The binder covers a surface made mostly of beta strands, where aromatic side chains lie beside an exposed stretch of backbone. This surface belongs to the target, a ChsH2 C-terminal OB-fold domain-containing protein from Actinomycetota.

Target sequence: MLATDPHLFRLPGDGEDRPHLLGSYSAEAGLHFWPRRRRCPVTRTPVEDVELGPVGTLYAWTFLHVPRMGKVSFGDTGGYAVGQVDLPEGVRVQAPLVGSQHDWSIGDEMALTLFPVGTDDDGQELVTFRFEVVR

Starting minibinder, 68 residues: MKLVITLDGKKTVYRIKDPELVFAIFDALFNEAPPPGDKRALVEAYEDDGDEPVRSMEVPDKALKVLQ

Predicted complex (target, then binder):
């Protein structure tokens, strides 16, 4: 199993159920950032590497309703969803959501989850992350 | 194209000929990032004769300030 974007997130470790985001913390500004940066955009000083998530709160969402194109389908969802999720560290992450507009509401607890996107040439499963509602 | 905004059960319909303007409004609302309010606005885009939206969005009501 391989992450599609190993600079953006890491796979769950031992005893973990969920991936974590790879971000930055500026001690001088007291601010977190995602994706990772070398310098704080406010102070222009170096930052430290930190992990973010895996749980936040749904701030907003959009759903693109995809018309059928021949026999192609987007599974059971009927479209493509993107949400903005506020993490406790004060970072807002924009990422795809699992499910459809009927599965979530603004204010819901959302958690990072792995989403399969294919296999590489060596047969390794490729995964990305999405947010899903915590039930 | 029609832009339909539902807030507190009230629908407001904007008829907009340019689809690029409709999608620019979606982007502006989604990126406004106000503090969470007490209310949510549902924003939908329809083709002029469509009975299903081509795009839907829910944002805090304070994001609607970009339409003023």

The binder's fourth strand pairs with target residues Trp61 to His65, while its first helix rests against the neighbouring sheet. However plausible they seem, all structures and binding outcomes here are computed, not measured.

## Mutant 1

Problem: Binder Phe30 nestles among target Ala60, Trp61, Thr62, Val82, Gly83, Gln84 and Gln94. Binder Arg55 hydrogen-bonds to target Thr62, while binder Asp27 makes no lasting contact. Do D27N, F30L and R55M together make the binder less sticky?

Solution: Yes, it is predicted to be less sticky. No reliable bound structure emerges, and no single mutation can be blamed.

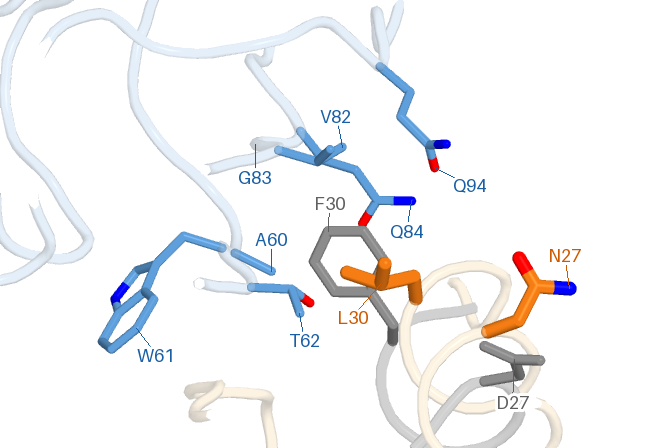
F30L and D27N near target Trp61 and Gln84, with old side chains gray, new ones orange and target residues blue. In every panel, a dashed line is a polar contact in that particular model; the text follows the consensus of the predictions, so the two can differ.

## Mutant 2

Problem: Binder Glu58 pairs backbones with target Trp61, forms another hydrogen bond to it, and lies against both Trp61 and Ile106. Does E58I damage binding?

Solution: It does; predicted binding suffers. The binder's placement becomes uncertain, perhaps because isoleucine lacks a hydrogen-bonding tip.

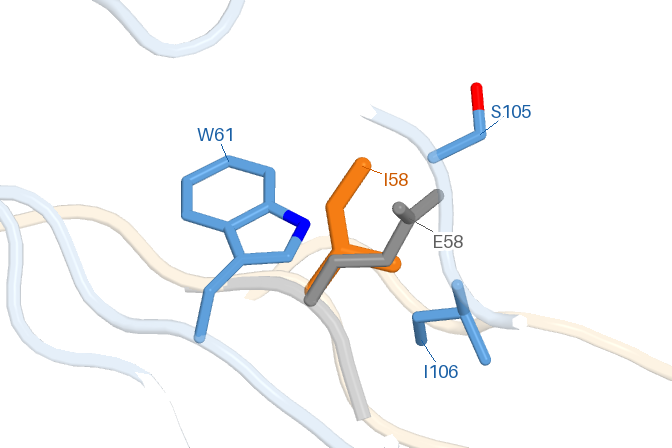
E58I beside target Trp61, Ser105 and Ile106.

## Mutant 3

Problem: Binder Ser56 touches target Trp61 and His65 and hydrogen-bonds with Thr62, Phe63 and His65. Does S56M leave the target bound more firmly?

Solution: No, less firmly in the prediction. The new contacts are unresolved, but methionine may crowd a space suited to a small polar group.

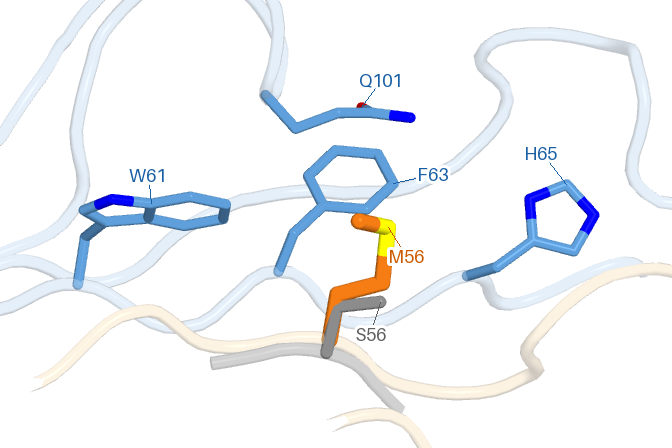
S56M among target Trp61, Phe63, His65 and Gln101.

## Mutant 4

Problem: E58V replaces the binder glutamate lying against target Trp61 and Ile106. Good or bad for binding?

Solution: Bad, as modelled, with no dependable complex. Valine generally suits strands, but like isoleucine it probably cannot stand in for a long polar side chain.

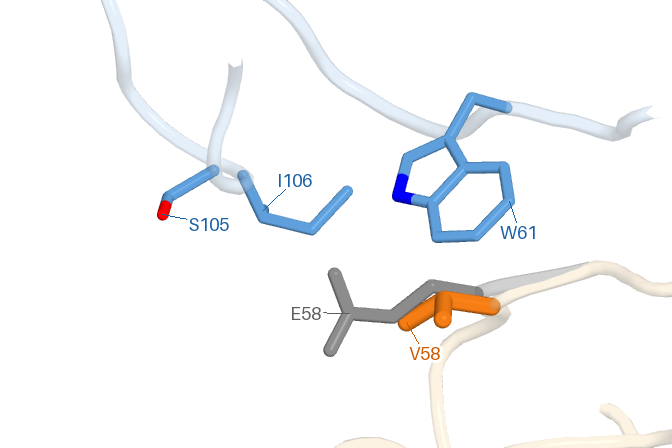
E58V beside target Trp61, Ser105 and Ile106.

## Mutant 5

Problem: F30M, A33E and E58K change the binder's contacts around target Val82 and Trp61, along with binder Ala33, which grazes target Tyr59 and Arg92. Is this a stronger binder than the best design so far?

Solution: No, it is predicted to be weaker, and its position is unclear. Losing a ring, adding a charge or reversing one could each contribute.

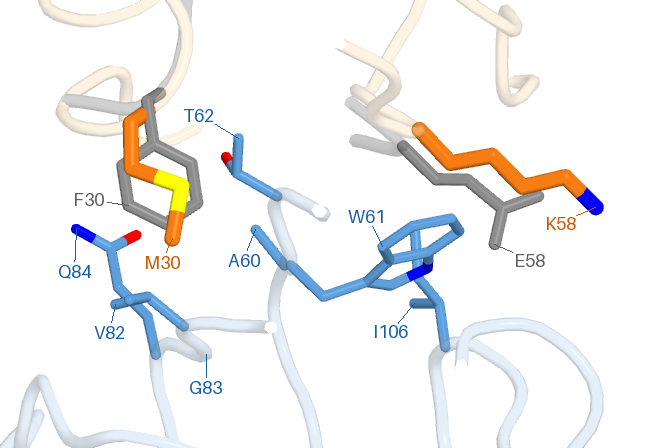
F30M and E58K near target Trp61, Val82 and Ile106.

## Mutant 6

Problem: Binder Arg40 leans on target Ile106 and hydrogen-bonds to its backbone. Does R40V, with F30R against the target sheet and A33G near target Tyr59, make the binder less sticky?

Solution: Yes, less sticky by computation, with no trustworthy arrangement. Burying arginine in the phenylalanine's place may be costly, though that mutation is not tested alone.

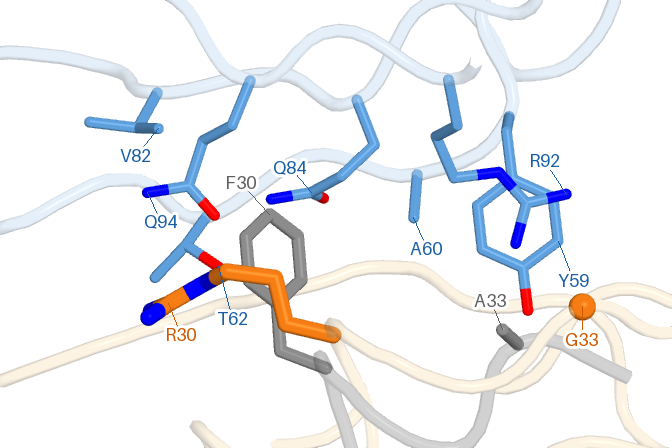
F30R and A33G near target Tyr59, Val82 and Gln84.

## Mutant 7

Problem: Binder Pro34 makes a backbone hydrogen bond to target Tyr59, which binder Pro60 also touches. Do P34D and P60V, with E58D beside target Trp61, damage binding?

Solution: They do; modelled binding suffers. No clear structure shows why, although the shorter aspartate might fail to reach target Trp61.

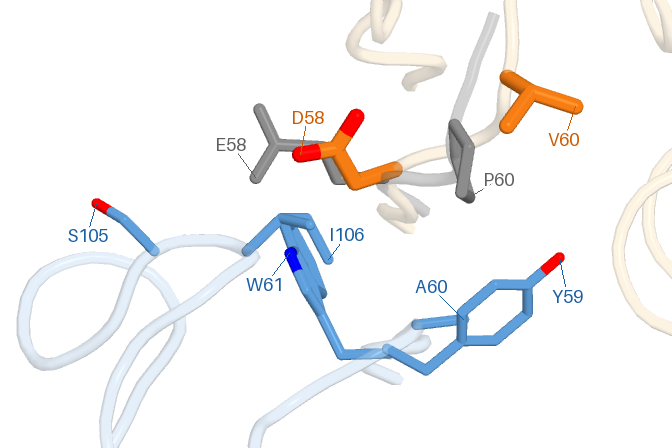
E58D and P60V near target Tyr59, Trp61 and Ile106.

## Mutant 8

Problem: Binder Asn31 only brushes target Gln84 and Gln94. Is the target held more firmly when N31H joins P34V and E58Y, at the contacts with target Tyr59 and Trp61?

Solution: No, the expected hold is looser. Tyrosine may be too bulky here, but with several mutations and no settled complex the cause stays open.

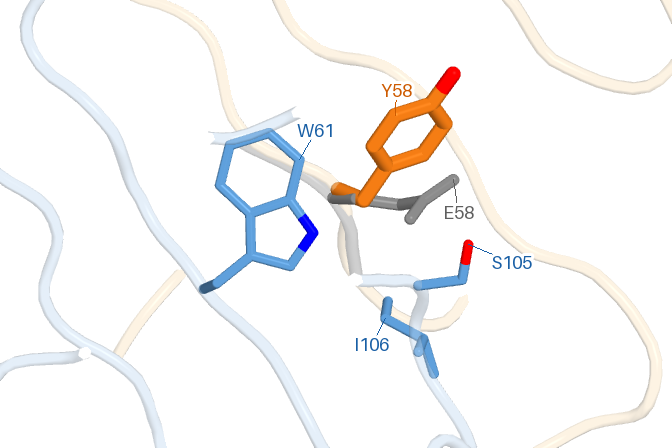
E58Y beside target Trp61, Ser105 and Ile106.

## Mutant 9

Problem: F30Y adds a hydroxyl to the binder ring seated against target Val82, Gly83 and their neighbours. Good or bad for binding?

Solution: Bad, according to the prediction. The binder no longer docks convincingly, suggesting that the hydroxyl finds too little room or no polar partner.

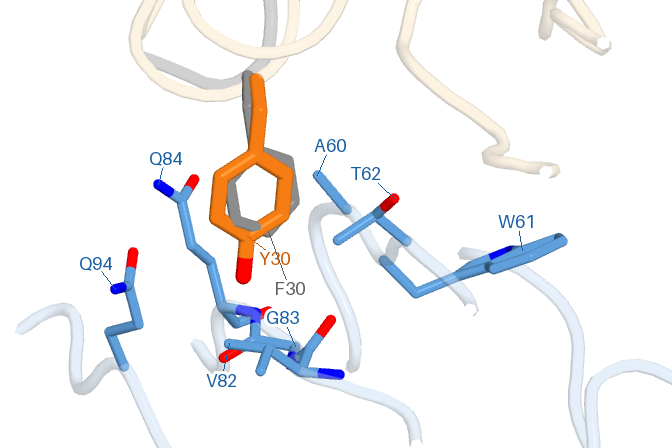
F30Y against target Thr62, Val82, Gly83 and Gln84.

## Mutant 10

Problem: Binder Val54 pairs backbones with target His65. Does V54I, with F30L against the target sheet and P60Y against target Tyr59, give a stronger binder?

Solution: No, predicted binding is about equivalent. Binder Leu30 packs only against target Gln84, binder Ile54 keeps the pairing, and binder Tyr60 touches target Tyr59 and Ile106. Binder Glu58 gains a hydrogen bond to the target Ile106 backbone, while binder Arg55 loses its bond to target Thr62. Gains may offset losses, and the mutant is set aside.

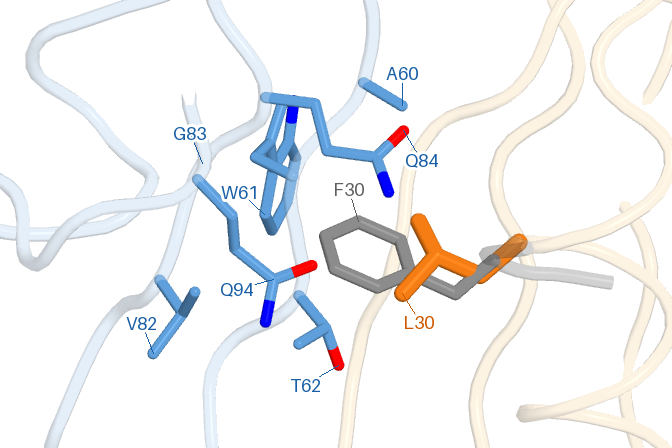
F30L against target Thr62, Val82 and Gln84.

## Mutant 11

Problem: Binder Met57 rests on target Thr62. With M57W, does the binder become less sticky?

Solution: Yes, it is expected to be less sticky. No reliable placement is found, and the rigid indole may not fit where flexible methionine does.

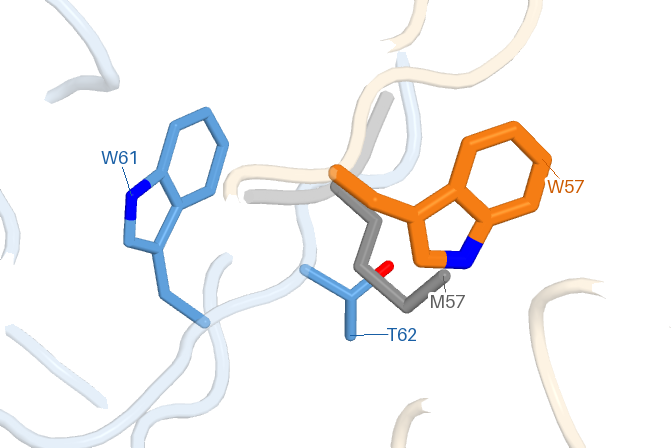
M57W beside target Trp61 and Thr62.

## Mutant 12

Problem: Binder Val54 meets target His65 through its backbone. Does V54L damage binding?

Solution: It doesn't; predicted binding is about stable. Leucine keeps the pairing, as isoleucine does, probably because that bond depends little on the side chain. The starting sequence remains the best design so far.

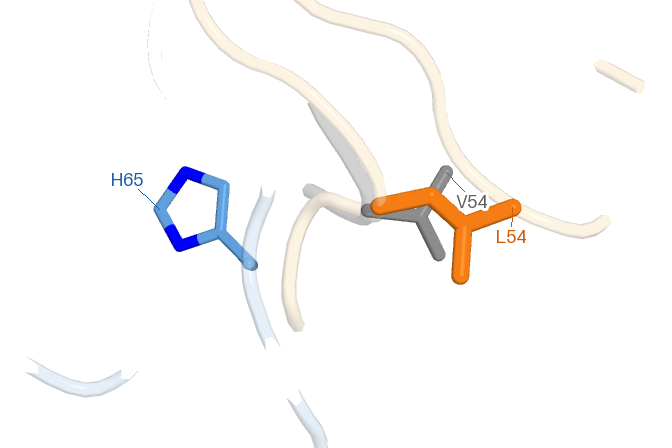
V54L beside target His65.

## Mutant 13

Problem: R40V, V54T and S56W replace binder residues contacting target Ile106, His65 and Trp61, respectively. Do they leave the target bound more firmly?

Solution: No, less firmly as computed, with no well-defined complex. Crowding by tryptophan would echo S56M, though the other mutations may also matter.

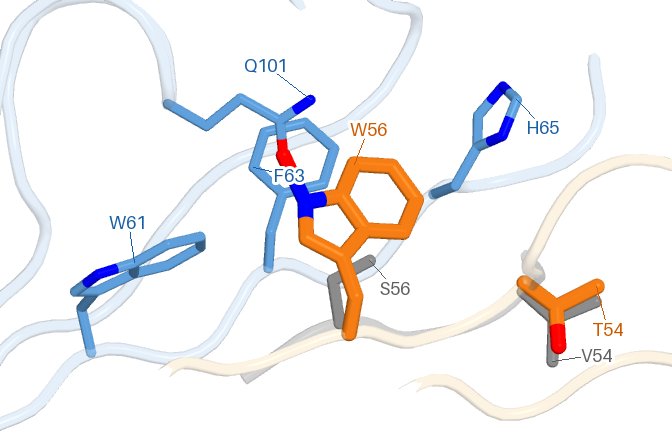
S56W and V54T near target Trp61, Phe63 and His65.

## Mutant 14

Problem: P34A replaces the binder loop proline whose backbone hydrogen-bonds to target Tyr59. Good or bad for binding?

Solution: Good: predicted binding improves, and P34A is carried forward. Alanine makes the same bond, so the contacts do not explain the gain. Removing the proline ring may let the loop settle more comfortably.

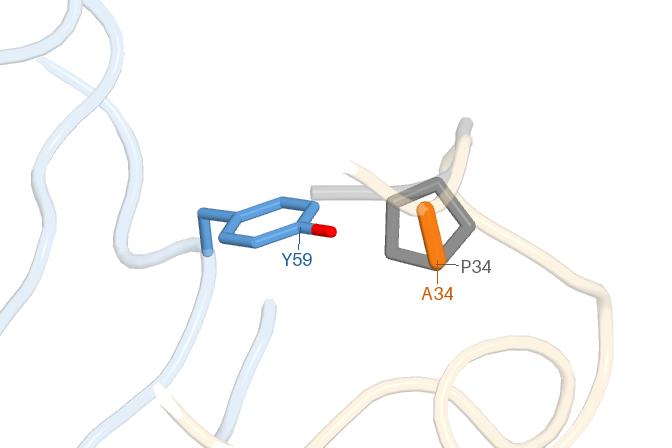
P34A beside target Tyr59.

## Mutant 15

Problem: E47P and K65R alter binder loop and second-helix positions without lasting target contacts, while E58Q alters the contact with target Trp61 and Ile106. Is this a stronger binder than the P34A design?

Solution: Yes, it is predicted to be stronger, and all three mutations are kept. Binder Gln58 preserves glutamate's contacts, while Pro47 and Arg65 still make none that persist. Glutamine retains glutamate's length and a polar tip, which may explain why it fits, but the gain cannot be assigned to it alone.

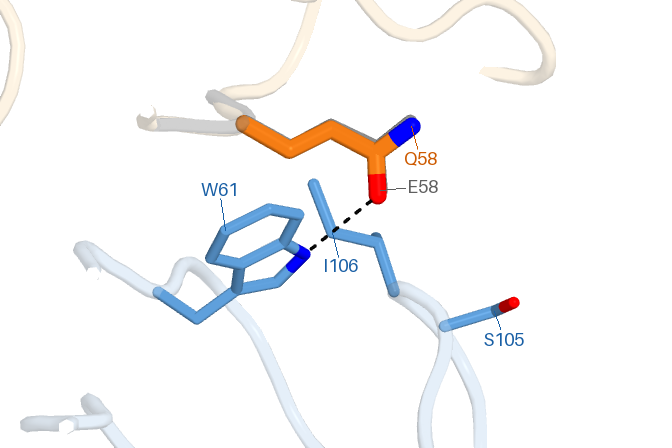
E58Q beside target Trp61, Ser105 and Ile106.

## Mutant 16

Problem: Binder Glu32 makes a backbone hydrogen bond to target Tyr59, binder Pro36 grazes that tyrosine, and binder Arg40 holds target Ile106. Do E32F, P36W and R40Y make the binder less sticky?

Solution: No, it is modelled as about equally sticky. Binder Trp36 spreads over target Thr57, Leu58, Tyr59, Asp86 and Gly107, hydrogen-bonding to Asp86. However, binder Phe32 and Tyr40 lack their predecessors' hydrogen bonds. These effects may cancel, and the mutations are not kept.

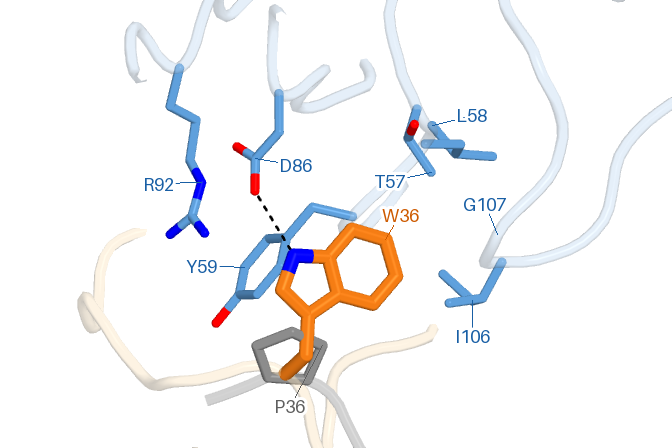
P36W near target Thr57, Leu58, Tyr59 and Asp86.

## Mutant 17

Problem: Binder Ala33 lightly touches target Tyr59 and Arg92. Does A33G damage binding?

Solution: It doesn't; predicted binding improves, and A33G joins the best design so far. The light contacts remain and binder Glu32 loses its bond to target Tyr59, so contacts offer no explanation. Glycine may permit a more favorable turn in the loop.

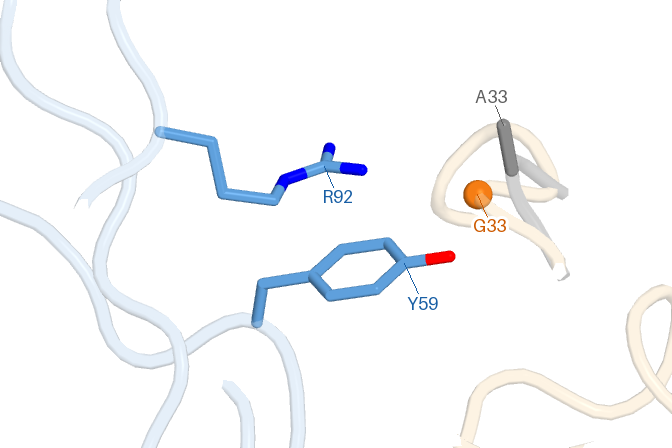
A33G near target Tyr59 and Arg92.

## Mutant 18

Problem: Binder Ser56 now hydrogen-bonds to target His65 and Gln101, besides touching Trp61 and making backbone bonds to Thr62 and Phe63. Does S56I hold the target more firmly?

Solution: No, less firmly in the model. Isoleucine keeps the backbone bonds and packing but loses both side-chain hydrogen bonds. Binder Leu42 and Pro53 also lose touch with target Trp61 and His65, respectively. Serine's hydroxyl and small size probably both matter.

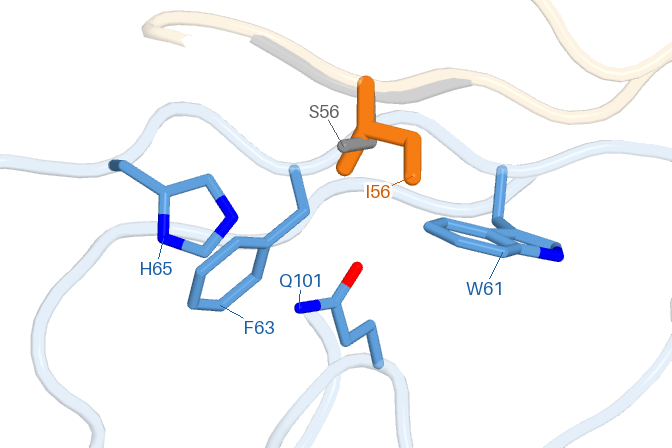
S56I among target Trp61, Phe63, His65 and Gln101.

## Mutant 19

Problem: S56P replaces the same binder serine, the partner of target His65 and Gln101. Good or bad for binding?

Solution: Very bad: predicted binding is far weaker. Proline touches target Trp61 and Phe63 and retains backbone bonding, and binder Gln58 gains a bond to the target Ile106 backbone. Yet the hydroxyl's bonds vanish, as does the packing by binder Leu42 and Pro53. Proline's rigid ring and missing amide hydrogen probably also strain the strand pairing.

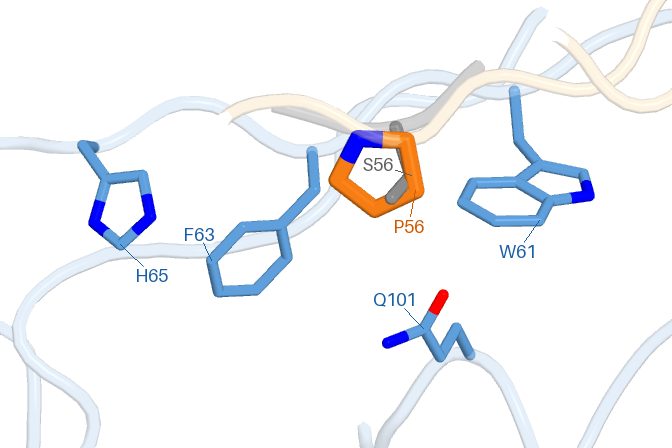
S56P among target Trp61, Phe63, His65 and Gln101.

## What the target wants

The overall best design carries A33G, P34A, E47P, E58Q and K65R, and is predicted to bind far better than the start.

Final sequence: MKLVITLDGKKTVYRIKDPELVFAIFDALFNEGAPPGDKRALVEAYPDDGDEPVRSMQVPDKALRVLQ

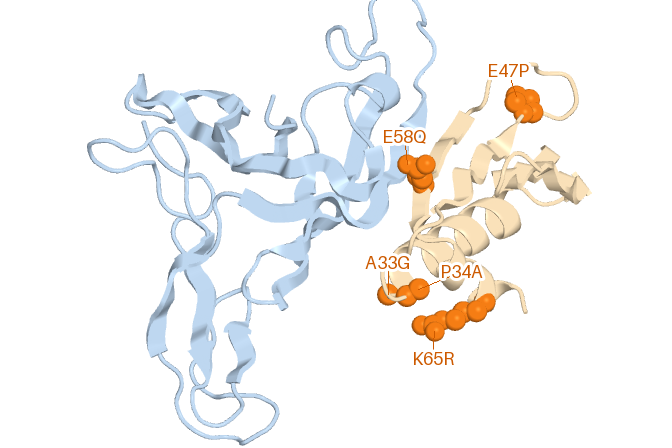
The final complex, with the target pale blue, the binder pale orange and side chains that differ from the start as orange spheres.

The predictions favor a binder strand whose positions 54, 56 and 58 pair with target His65, Phe63 and Trp61. Binder position 54 accepts similar aliphatic side chains, position 56 prefers small, hydrogen-bonding serine, and position 58 suits the reach and polarity of glutamine or glutamate.

Around that strand, they favor binder Phe30 against the target sheet, flexible Met57 on target Thr62, and small glycine and alanine at binder loop positions 33 and 34. The best design also retains binder Arg40, Leu42, Pro53 and Pro60 against target Ile106, Trp61, His65 and Tyr59, respectively.

On the binder, the predictions discourage tyrosine at 30, tryptophan at 57, branched hydrophobic residues at 58, and larger hydrophobic residues or especially proline at 56.